Mutations in a minibinder against a bacterial transcriptional regulator

Target, a bacterial transcriptional regulator: MTKDTKEIIIRTLLNIASESQKVTIEEISKRSHITRTTIKNNFKTGVPGIVEYIYLNIVDEVNERLLQYNCEDVTIELLADLLLPVLWQHKEEVHIIFGSQLPFRLIGPISDRTWKWAEKHFNSLIKKHGLANYFTAQELLRYFNAQLITVLTLWLEADIPIAYEKFRPKFIFFMSTSNNELIFKGTK

Starting minibinder: SERERISELWEALREGASSSEIERLFKRLAGDDDDDDDEELARFLSSPAGIFFLQMFLYWAMRLQ

In silico complex, binder last:
Amino acid sequence: MTKDTKEIIIRTLLNIASESQKVTIEEISKRSHITRTTIKNNFKTGVPGIVEYIYLNIVDEVNERLLQYNCEDVTIELLADLLLPVLWQHKEEVHIIFGSQLPFRLIGPISDRTWKWAEKHFNSLIKKHGLANYFTAQELLRYFNAQLITVLTLWLEADIPIAYEKFRPKFIFFMSTSNNELIFKGTK
Amino acid sequence: SERERISELWEALREGASSSEIERLFKRLAGDDDDDDDEELARFLSSPAGIFFLQMFLYWAMRLQ
């Protein structure tokens, strides 16, 4: 029952966005015949919460595939082979999320308390490896997420994105090549 | 060893271990003796976003081995 309600709300949001209309709780309520109160009970942060739910479901599918492999065996090539087909299967949703001005983040809102705890513990590992002068855990995570999302957006914001098999070498190249190699050494 | 602790946490994620077990293993890996349970942290570490975060961090940490 709650799952059916969430699915209706999500489908309604995607329909509005696909028509290039502004997505609001009021418009979702009108089209779905679900009250604004019920929508907010299902998604406490409104439209951003609905968008978050969509991409977190996609993230969960990626997690399940990645976890089938040993940690030692994961490479950028394997990440591409698991991540890109999942995004391709959901490309209409992802295109709407990346290509429309809907708010999104791969990692949703995290309370300040939880983030401070996570940063403390991850920073202990960074310090143990002598890297504390270069970055914090938060900086590393934000940098990786920004890089990942930027590369994926280049692909999926296009009206007709190329097939994931053709994008694969571009993905691996951008995720594996430093700006120094890509921009500065390559101009020499 | 750190490599073994990374592998233990990874296997716990794969097997769908409880959020408390994931938190415990993460604290062991980080070298943190804090025994206080944190329900919000445990919930985050078992969420899709938290699991993705842990996977990326564990990949990074394993490469340092």
């Amino acid at each position: 029952m709650t799952k059916d309600t969430k699915e209706i709300i999500i489908r309604t949001l995607l329909n509005i966005a696909s028509e290039s209309q502004k997505v609001t709780i009021e418009e979702i309520s009108k089209r779905s015949h679900i009250t604004r109160t019920t929508i907010k009970n299902n998604f406490k942060t409104g439209v951003p919460g609905i968008v978050e739910y969509i991409y977190l479901n996609i993230v969960d599918e990626v997690n399940e595939r990645l976890l089938q492999y040993n940690c030692e065996d994961v490479t950028i090539e394997l990440l591409a082979d698991l991540l890109l087909p999942v995004l391709w299967q959901h490309k209409e949703e992802v295109h709407i999320i990346f290509g429309s001005q809907l708010p999104f983040r791969l990692i949703g809102p995290i309370s300040d308390r939880t983030w401070k705890w996570a940063e403390k513990h991850f920073n202990s590992l960074i310090k143990k490896h002598g890297l504390a002068n270069y970055f914090t855990a938060q900086e590393l995570l934000r940098y990786f997420n920004a890089q990942l999302i930027t590369v994926l957006t280049l692909w999926l914001e296009a009206d007709i994105p190329i097939a994931y098999e053709k994008f694969r070498p571009k993905f691996i190249f951008f995720m594996s090549t430093s700006n120094n190699e890509l921009i500065f050494k390559g101009t020499k | 060893s750190e490599r073994e602790r990374i592998s233990e946490l990874w296997e716990a994620l794969r097997e769908g271990a409880s959020s408390s077990e994931i938190e415990r293993l993460f604290k062991r890996l980080a070298g943190d003796d804090d025994d206080d349970d944190d329900e919000e942290l445990a919930r985050f570490l078992s969420s899709p976003a938290g699991i993705f975060f842990l996977q990326m961090f564990l990949y990074w940490a394993m490469r340092l081995q």

All structures and outcomes here come from computation, and no affinity was measured.

1. F44Y came out ahead of the starting design in the prediction. In the binder's third helix, F44 had rested against target I110 and T114. Tyrosine kept those contacts and added a hydrogen bond to the backbone of target I107. The gain probably came from giving the ring a hydroxyl within reach of a polar partner, although contacts elsewhere also shifted. This mutant became the parent sequence.

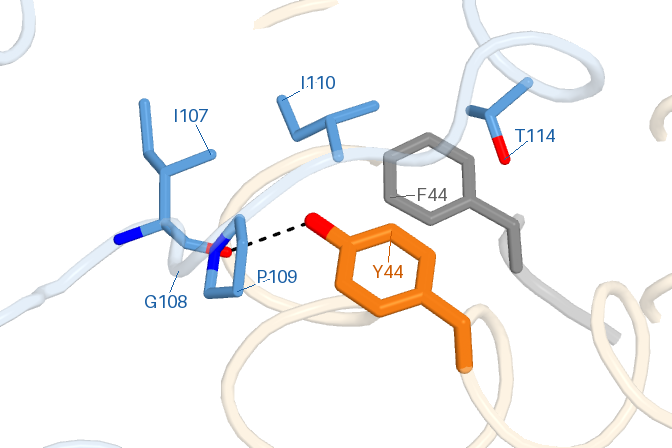
F44Y beside target I107, I110 and T114, with the old side chain gray, the new one orange and target residues blue. Each close-up shows one of several predicted models, with close polar atoms joined by dashes; the description keeps to bonds found in a majority of the models.

2. With R14I, computed binding went down sharply. R14, in the binder's first helix, had lain against target L67 and hydrogen-bonded to its backbone and to target N70. The mutant could not be placed reliably, plausibly because isoleucine has neither the reach nor the hydrogen-bond donors of the arginine side chain.

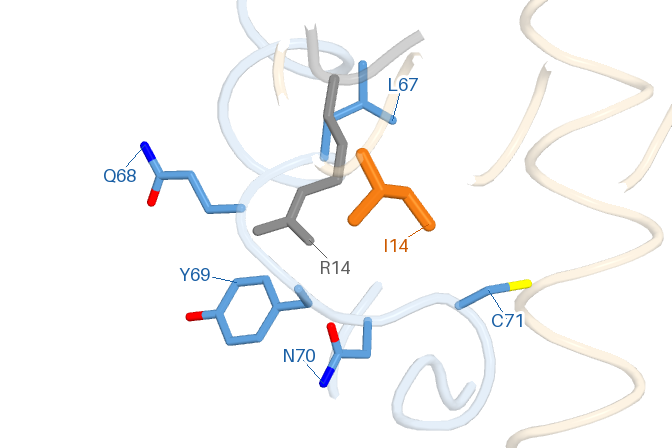
R14I overlaid on the parent pose, near target L67, Y69 and N70.

3. D32I was expected to be a weaker binder than the parent sequence. The aspartate, in a binder loop, had touched target W117. Isoleucine found no lasting partner, and the binder adopted a different pose. A branched, nonpolar side chain may sit poorly in this very acidic loop.

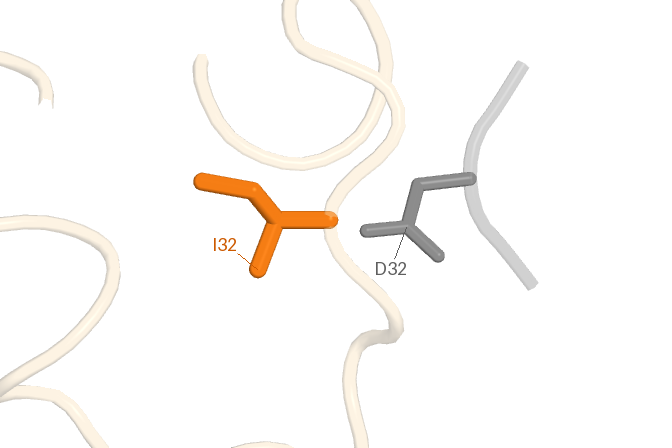
D32I with the parent binder overlaid on the new pose, and no target residue near enough to draw.

4. The modelled interaction got weaker with A61F. In the binder's fourth helix, A61 had sat against target F122, and the mutant gave no dependable pose. A space that suited a methyl group may have been too tight for a ring.

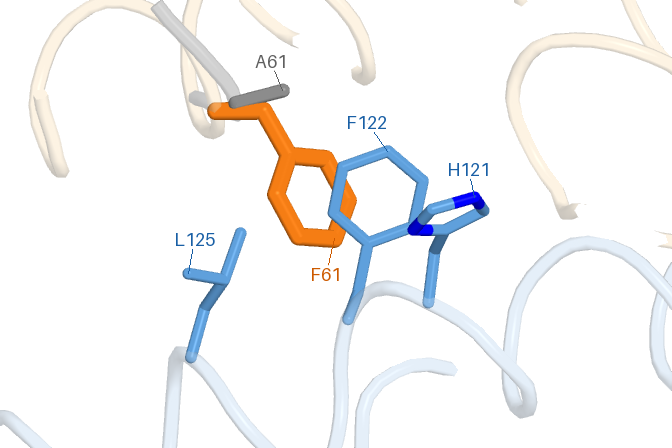
A61F overlaid on the parent pose, beside target H121, F122 and L125.

5. P48H fell far behind in the prediction. P48, early in the binder's fourth helix, had fitted against target L56 and D60 while its backbone hydrogen-bonded to target N63. With histidine, the binder's placement was uncertain. Proline's compact ring and restricted backbone may both have helped seat this helix.

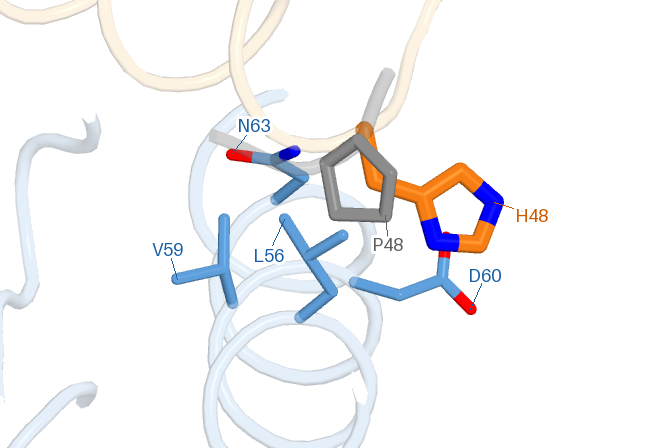
P48H among target L56, V59, D60 and N63.

6. R14D was much less likely to bind, by the model. No reliable pose replaced the one in which binder R14 had hydrogen-bonded to target N70 and the L67 backbone. Aspartate is short and cannot donate a side-chain hydrogen bond to a backbone carbonyl, so polarity alone was apparently not enough.

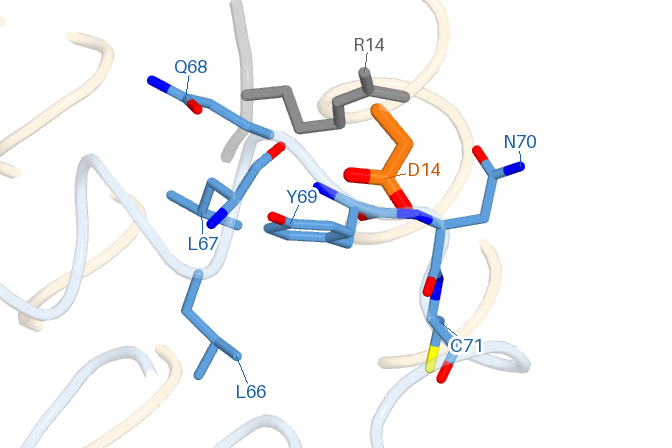
R14D overlaid on the parent pose, along target L66 to C71.

7. Q55D made the modelled interaction far weaker. In the binder's fourth helix, Q55 had hydrogen-bonded to target N63 and leaned on target L66 and L67. The mutant's position was unresolved. Aspartate shortened the side chain and put a charge beside two leucines, where shedding water would probably be costly.

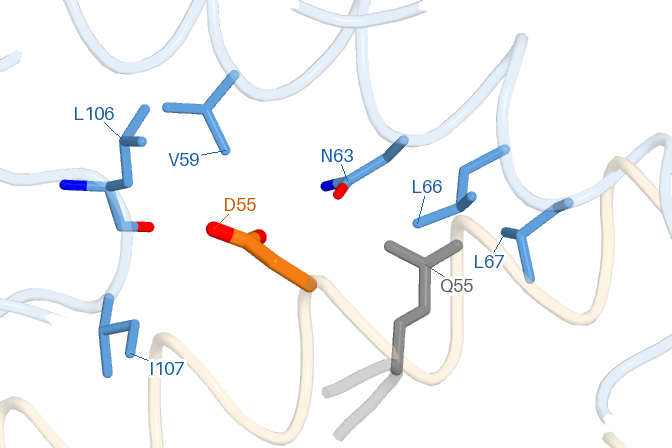
Q55D overlaid on the parent pose, facing target N63, L66 and L67.

8. Computed binding went down with R5V. Neither residue at this position in the binder's first helix held a steady contact with the target. Elsewhere, binder R14 gained a hydrogen bond to the target Y69 backbone but lost its packing against L67, and binder F26 parted from target T114. These scattered changes did not clearly explain the result.

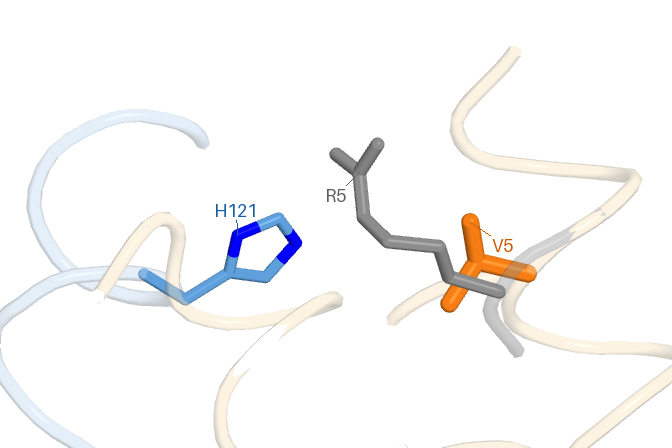
R5V with target H121.

9. L13E was expected to be a much weaker binder. L13, in the binder's first helix, had made a hydrophobic contact with target L67, and the glutamate mutant had no trustworthy pose. As with Q55D, a carboxylate next to this leucine seemed a poor match.

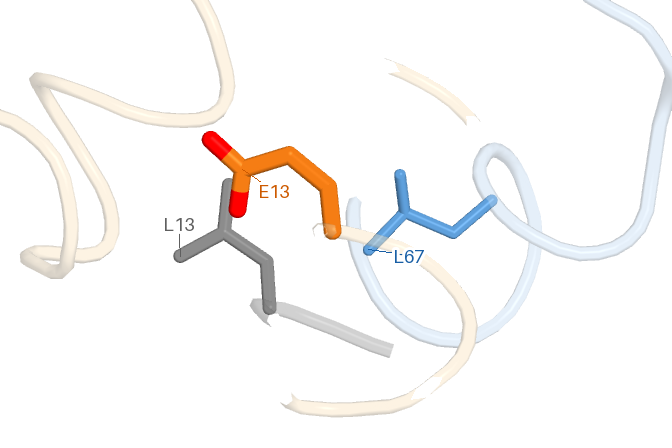
L13E next to target L67.

10. With L41F, computed binding went up. L41, in the binder's third helix, had touched target T114 and W117. Phenylalanine retained both and also reached target A118 and F122, suggesting that the larger ring filled this partly aromatic surface better. The mutation joined F44Y in the parent sequence.

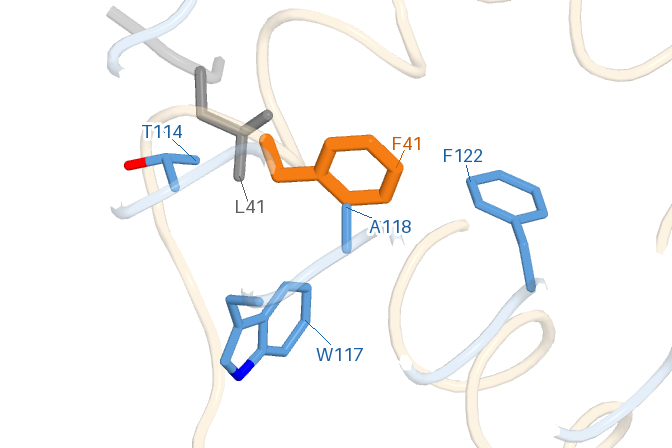
L41F against target T114, W117, A118 and F122.

11. Q55L came out far ahead in the prediction. Leucine gave up glutamine's hydrogen bond to target N63 but nestled against N63, L66 and L67. Nearby, binder F52 reached target V62 and binder Y59 gained a hydrogen bond to the target I76 backbone, while binder W10 and L13 lost touch with target L67. A nonpolar fit beside the two target leucines appeared to be worth more than the lost bond. Q55L was carried forward.

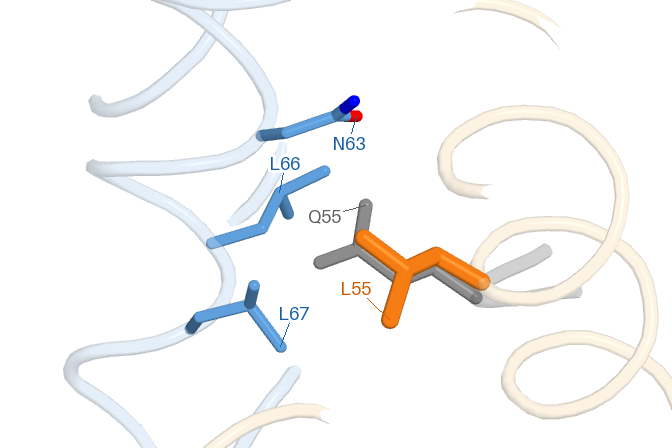
Q55L beside target N63, L66 and L67.

12. The modelled interaction got much weaker with R14F. In the updated parent sequence, binder R14 had hydrogen-bonded to target N70 and the backbones of L67 and Q68, while lying along L67 and Y69. The mutant could not be positioned with confidence. Phenylalanine offered bulk without donors, again pointing to arginine's hydrogen bonds as the likely requirement.

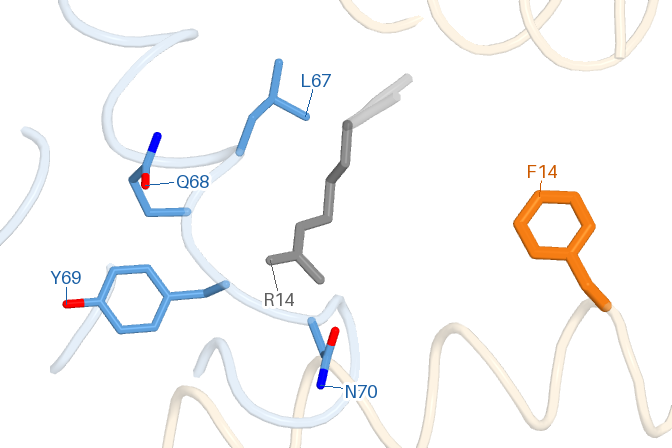
R14F overlaid on the parent pose, near target L67, Q68, Y69 and N70.

13. L55N sent computed binding steeply down. Binder L55 had covered target N63, L66 and L67, whereas asparagine touched only L66. Although similar in shape to leucine, the polar amide was probably a poor partner for this largely hydrophobic patch.

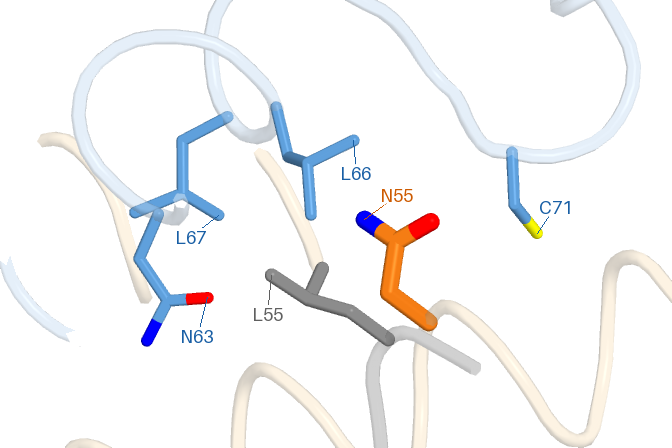
L55N with target N63, L66, L67 and C71.

14. Y59K left computed binding about level. In the binder's fourth helix, Y59 had rested on target V74, T75 and L79 and hydrogen-bonded to the I76 backbone. Lysine kept the V74 contact and instead bonded to the backbones of target C71, E72 and V74. The new polar contacts may have offset the loss of the ring. The parent sequence kept tyrosine.

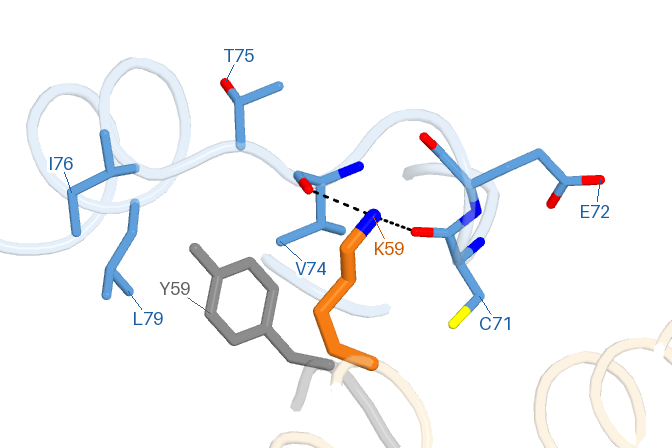
Y59K among target C71, E72, V74, T75, I76 and L79.

15. By the model, L55R was far less likely to bind. Leucine had fitted against target N63, L66 and L67, but arginine yielded no reliable arrangement. Its length and charge presumably suited that patch badly, consistent with leucine outperforming every polar residue tried here.

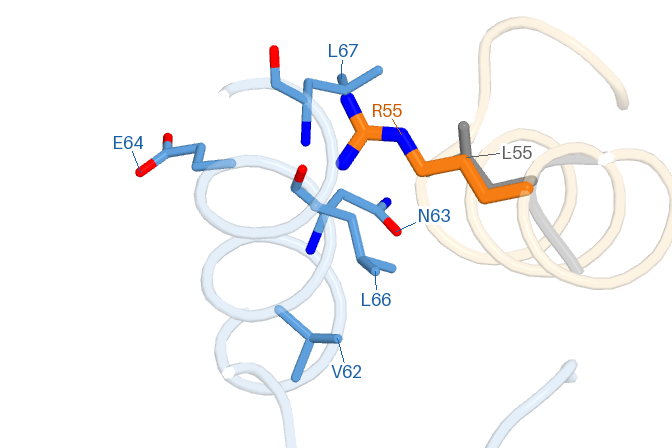
L55R overlaid on the parent pose, near target N63, E64, L66 and L67.

16. P48W finished far behind the parent sequence in the prediction. Binder P48 had tucked against target L56, V59 and D60, with its backbone bonded to N63. The mutant's pose was uncertain. Tryptophan added considerable bulk and removed proline's backbone restraint, and either could have disturbed the fit.

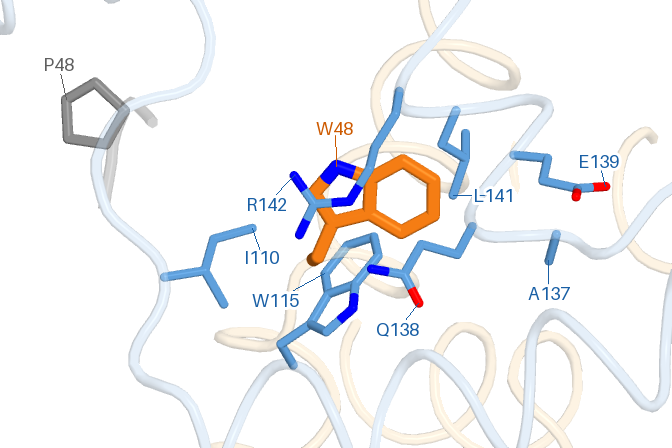
P48W overlaid on the parent pose, with target I110, W115, L141 and R142 among the residues drawn.

17. P48V was expected to be a far weaker binder. Valine is small and nonpolar, yet it gave no dependable pose to replace proline's fit against target L56, V59 and D60. Bulk alone therefore seemed unlikely to explain the losses at this position, and proline's particular shape or rigidity was the more plausible need.

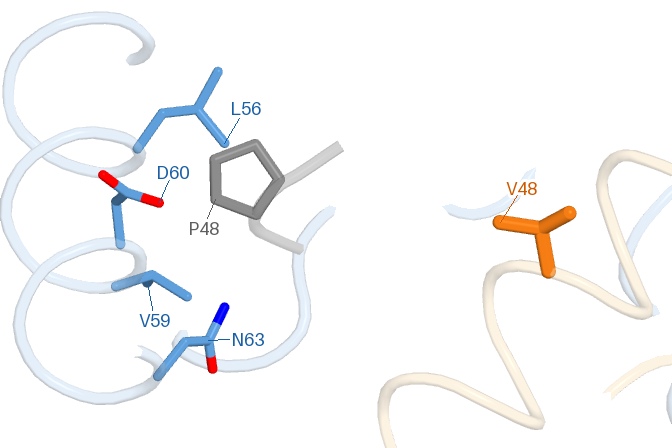
P48V overlaid on the parent pose, beside target L56, V59, D60 and N63.

18. With F53G, the modelled interaction stayed about as strong. F53, in the binder's fourth helix, had contacted target I107, F122 and L141, while glycine only grazed I107 and I110. The pose shifted: binder E2 gained hydrogen bonds to target W117 and H121, and binder F26 left target H121 and F122. The rearrangement may have compensated for the missing ring. The mutation was not kept.

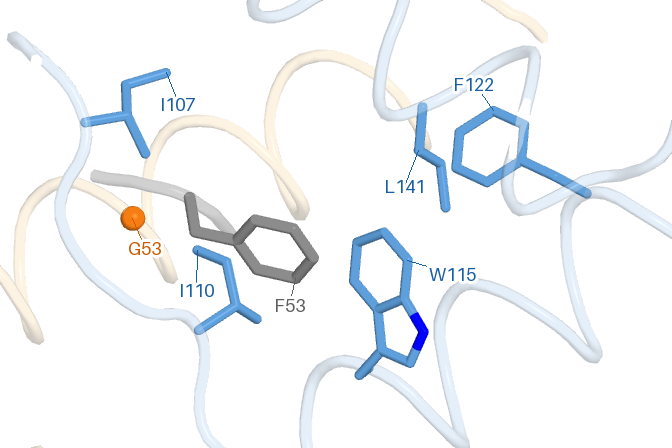
F53G near target I107, I110, F122 and L141.

The best design carried F44Y+L41F+Q55L and came out far ahead of the start, with a confidently predicted interface.

Final sequence: SERERISELWEALREGASSSEIERLFKRLAGDDDDDDDEEFARYLSSPAGIFFLLMFLYWAMRLQ

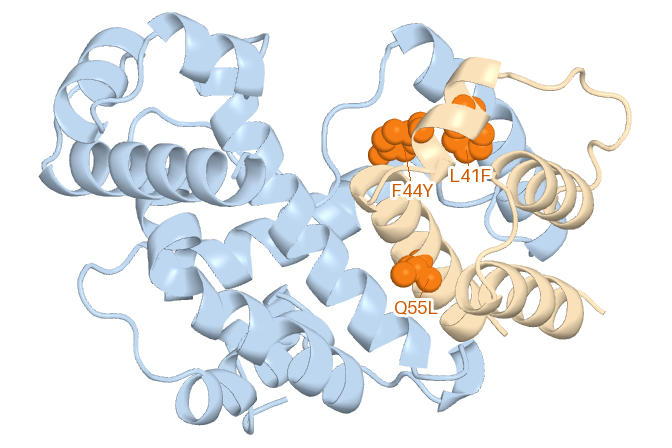
The final complex, with the target pale blue, the binder pale orange and the side chains of binder F41, Y44 and L55 as orange spheres.

Against this target, the predictions favored hydrophobic packing supported by hydrogen bonds to the target backbone. The largest gain came from leucine at binder position 55, facing target N63, L66 and L67. Aromatic residues suited the binder's third helix: phenylalanine at 41 against target T114, W117 and A118, and tyrosine at 44, able to bond to the target I107 backbone. Binder R14, donating hydrogen bonds around target L67 to N70, and binder P48, seated by target L56, V59 and D60, tolerated none of the replacements tried. Binder positions 53 and 59 were more forgiving, though each was tested only once.

The predictions argued against polar or charged side chains at binder position 55, an acid at 13 and a bulky ring at 61. They also favored keeping binder R5 and D32 over the branched nonpolar replacements, which found no steady partner on the target.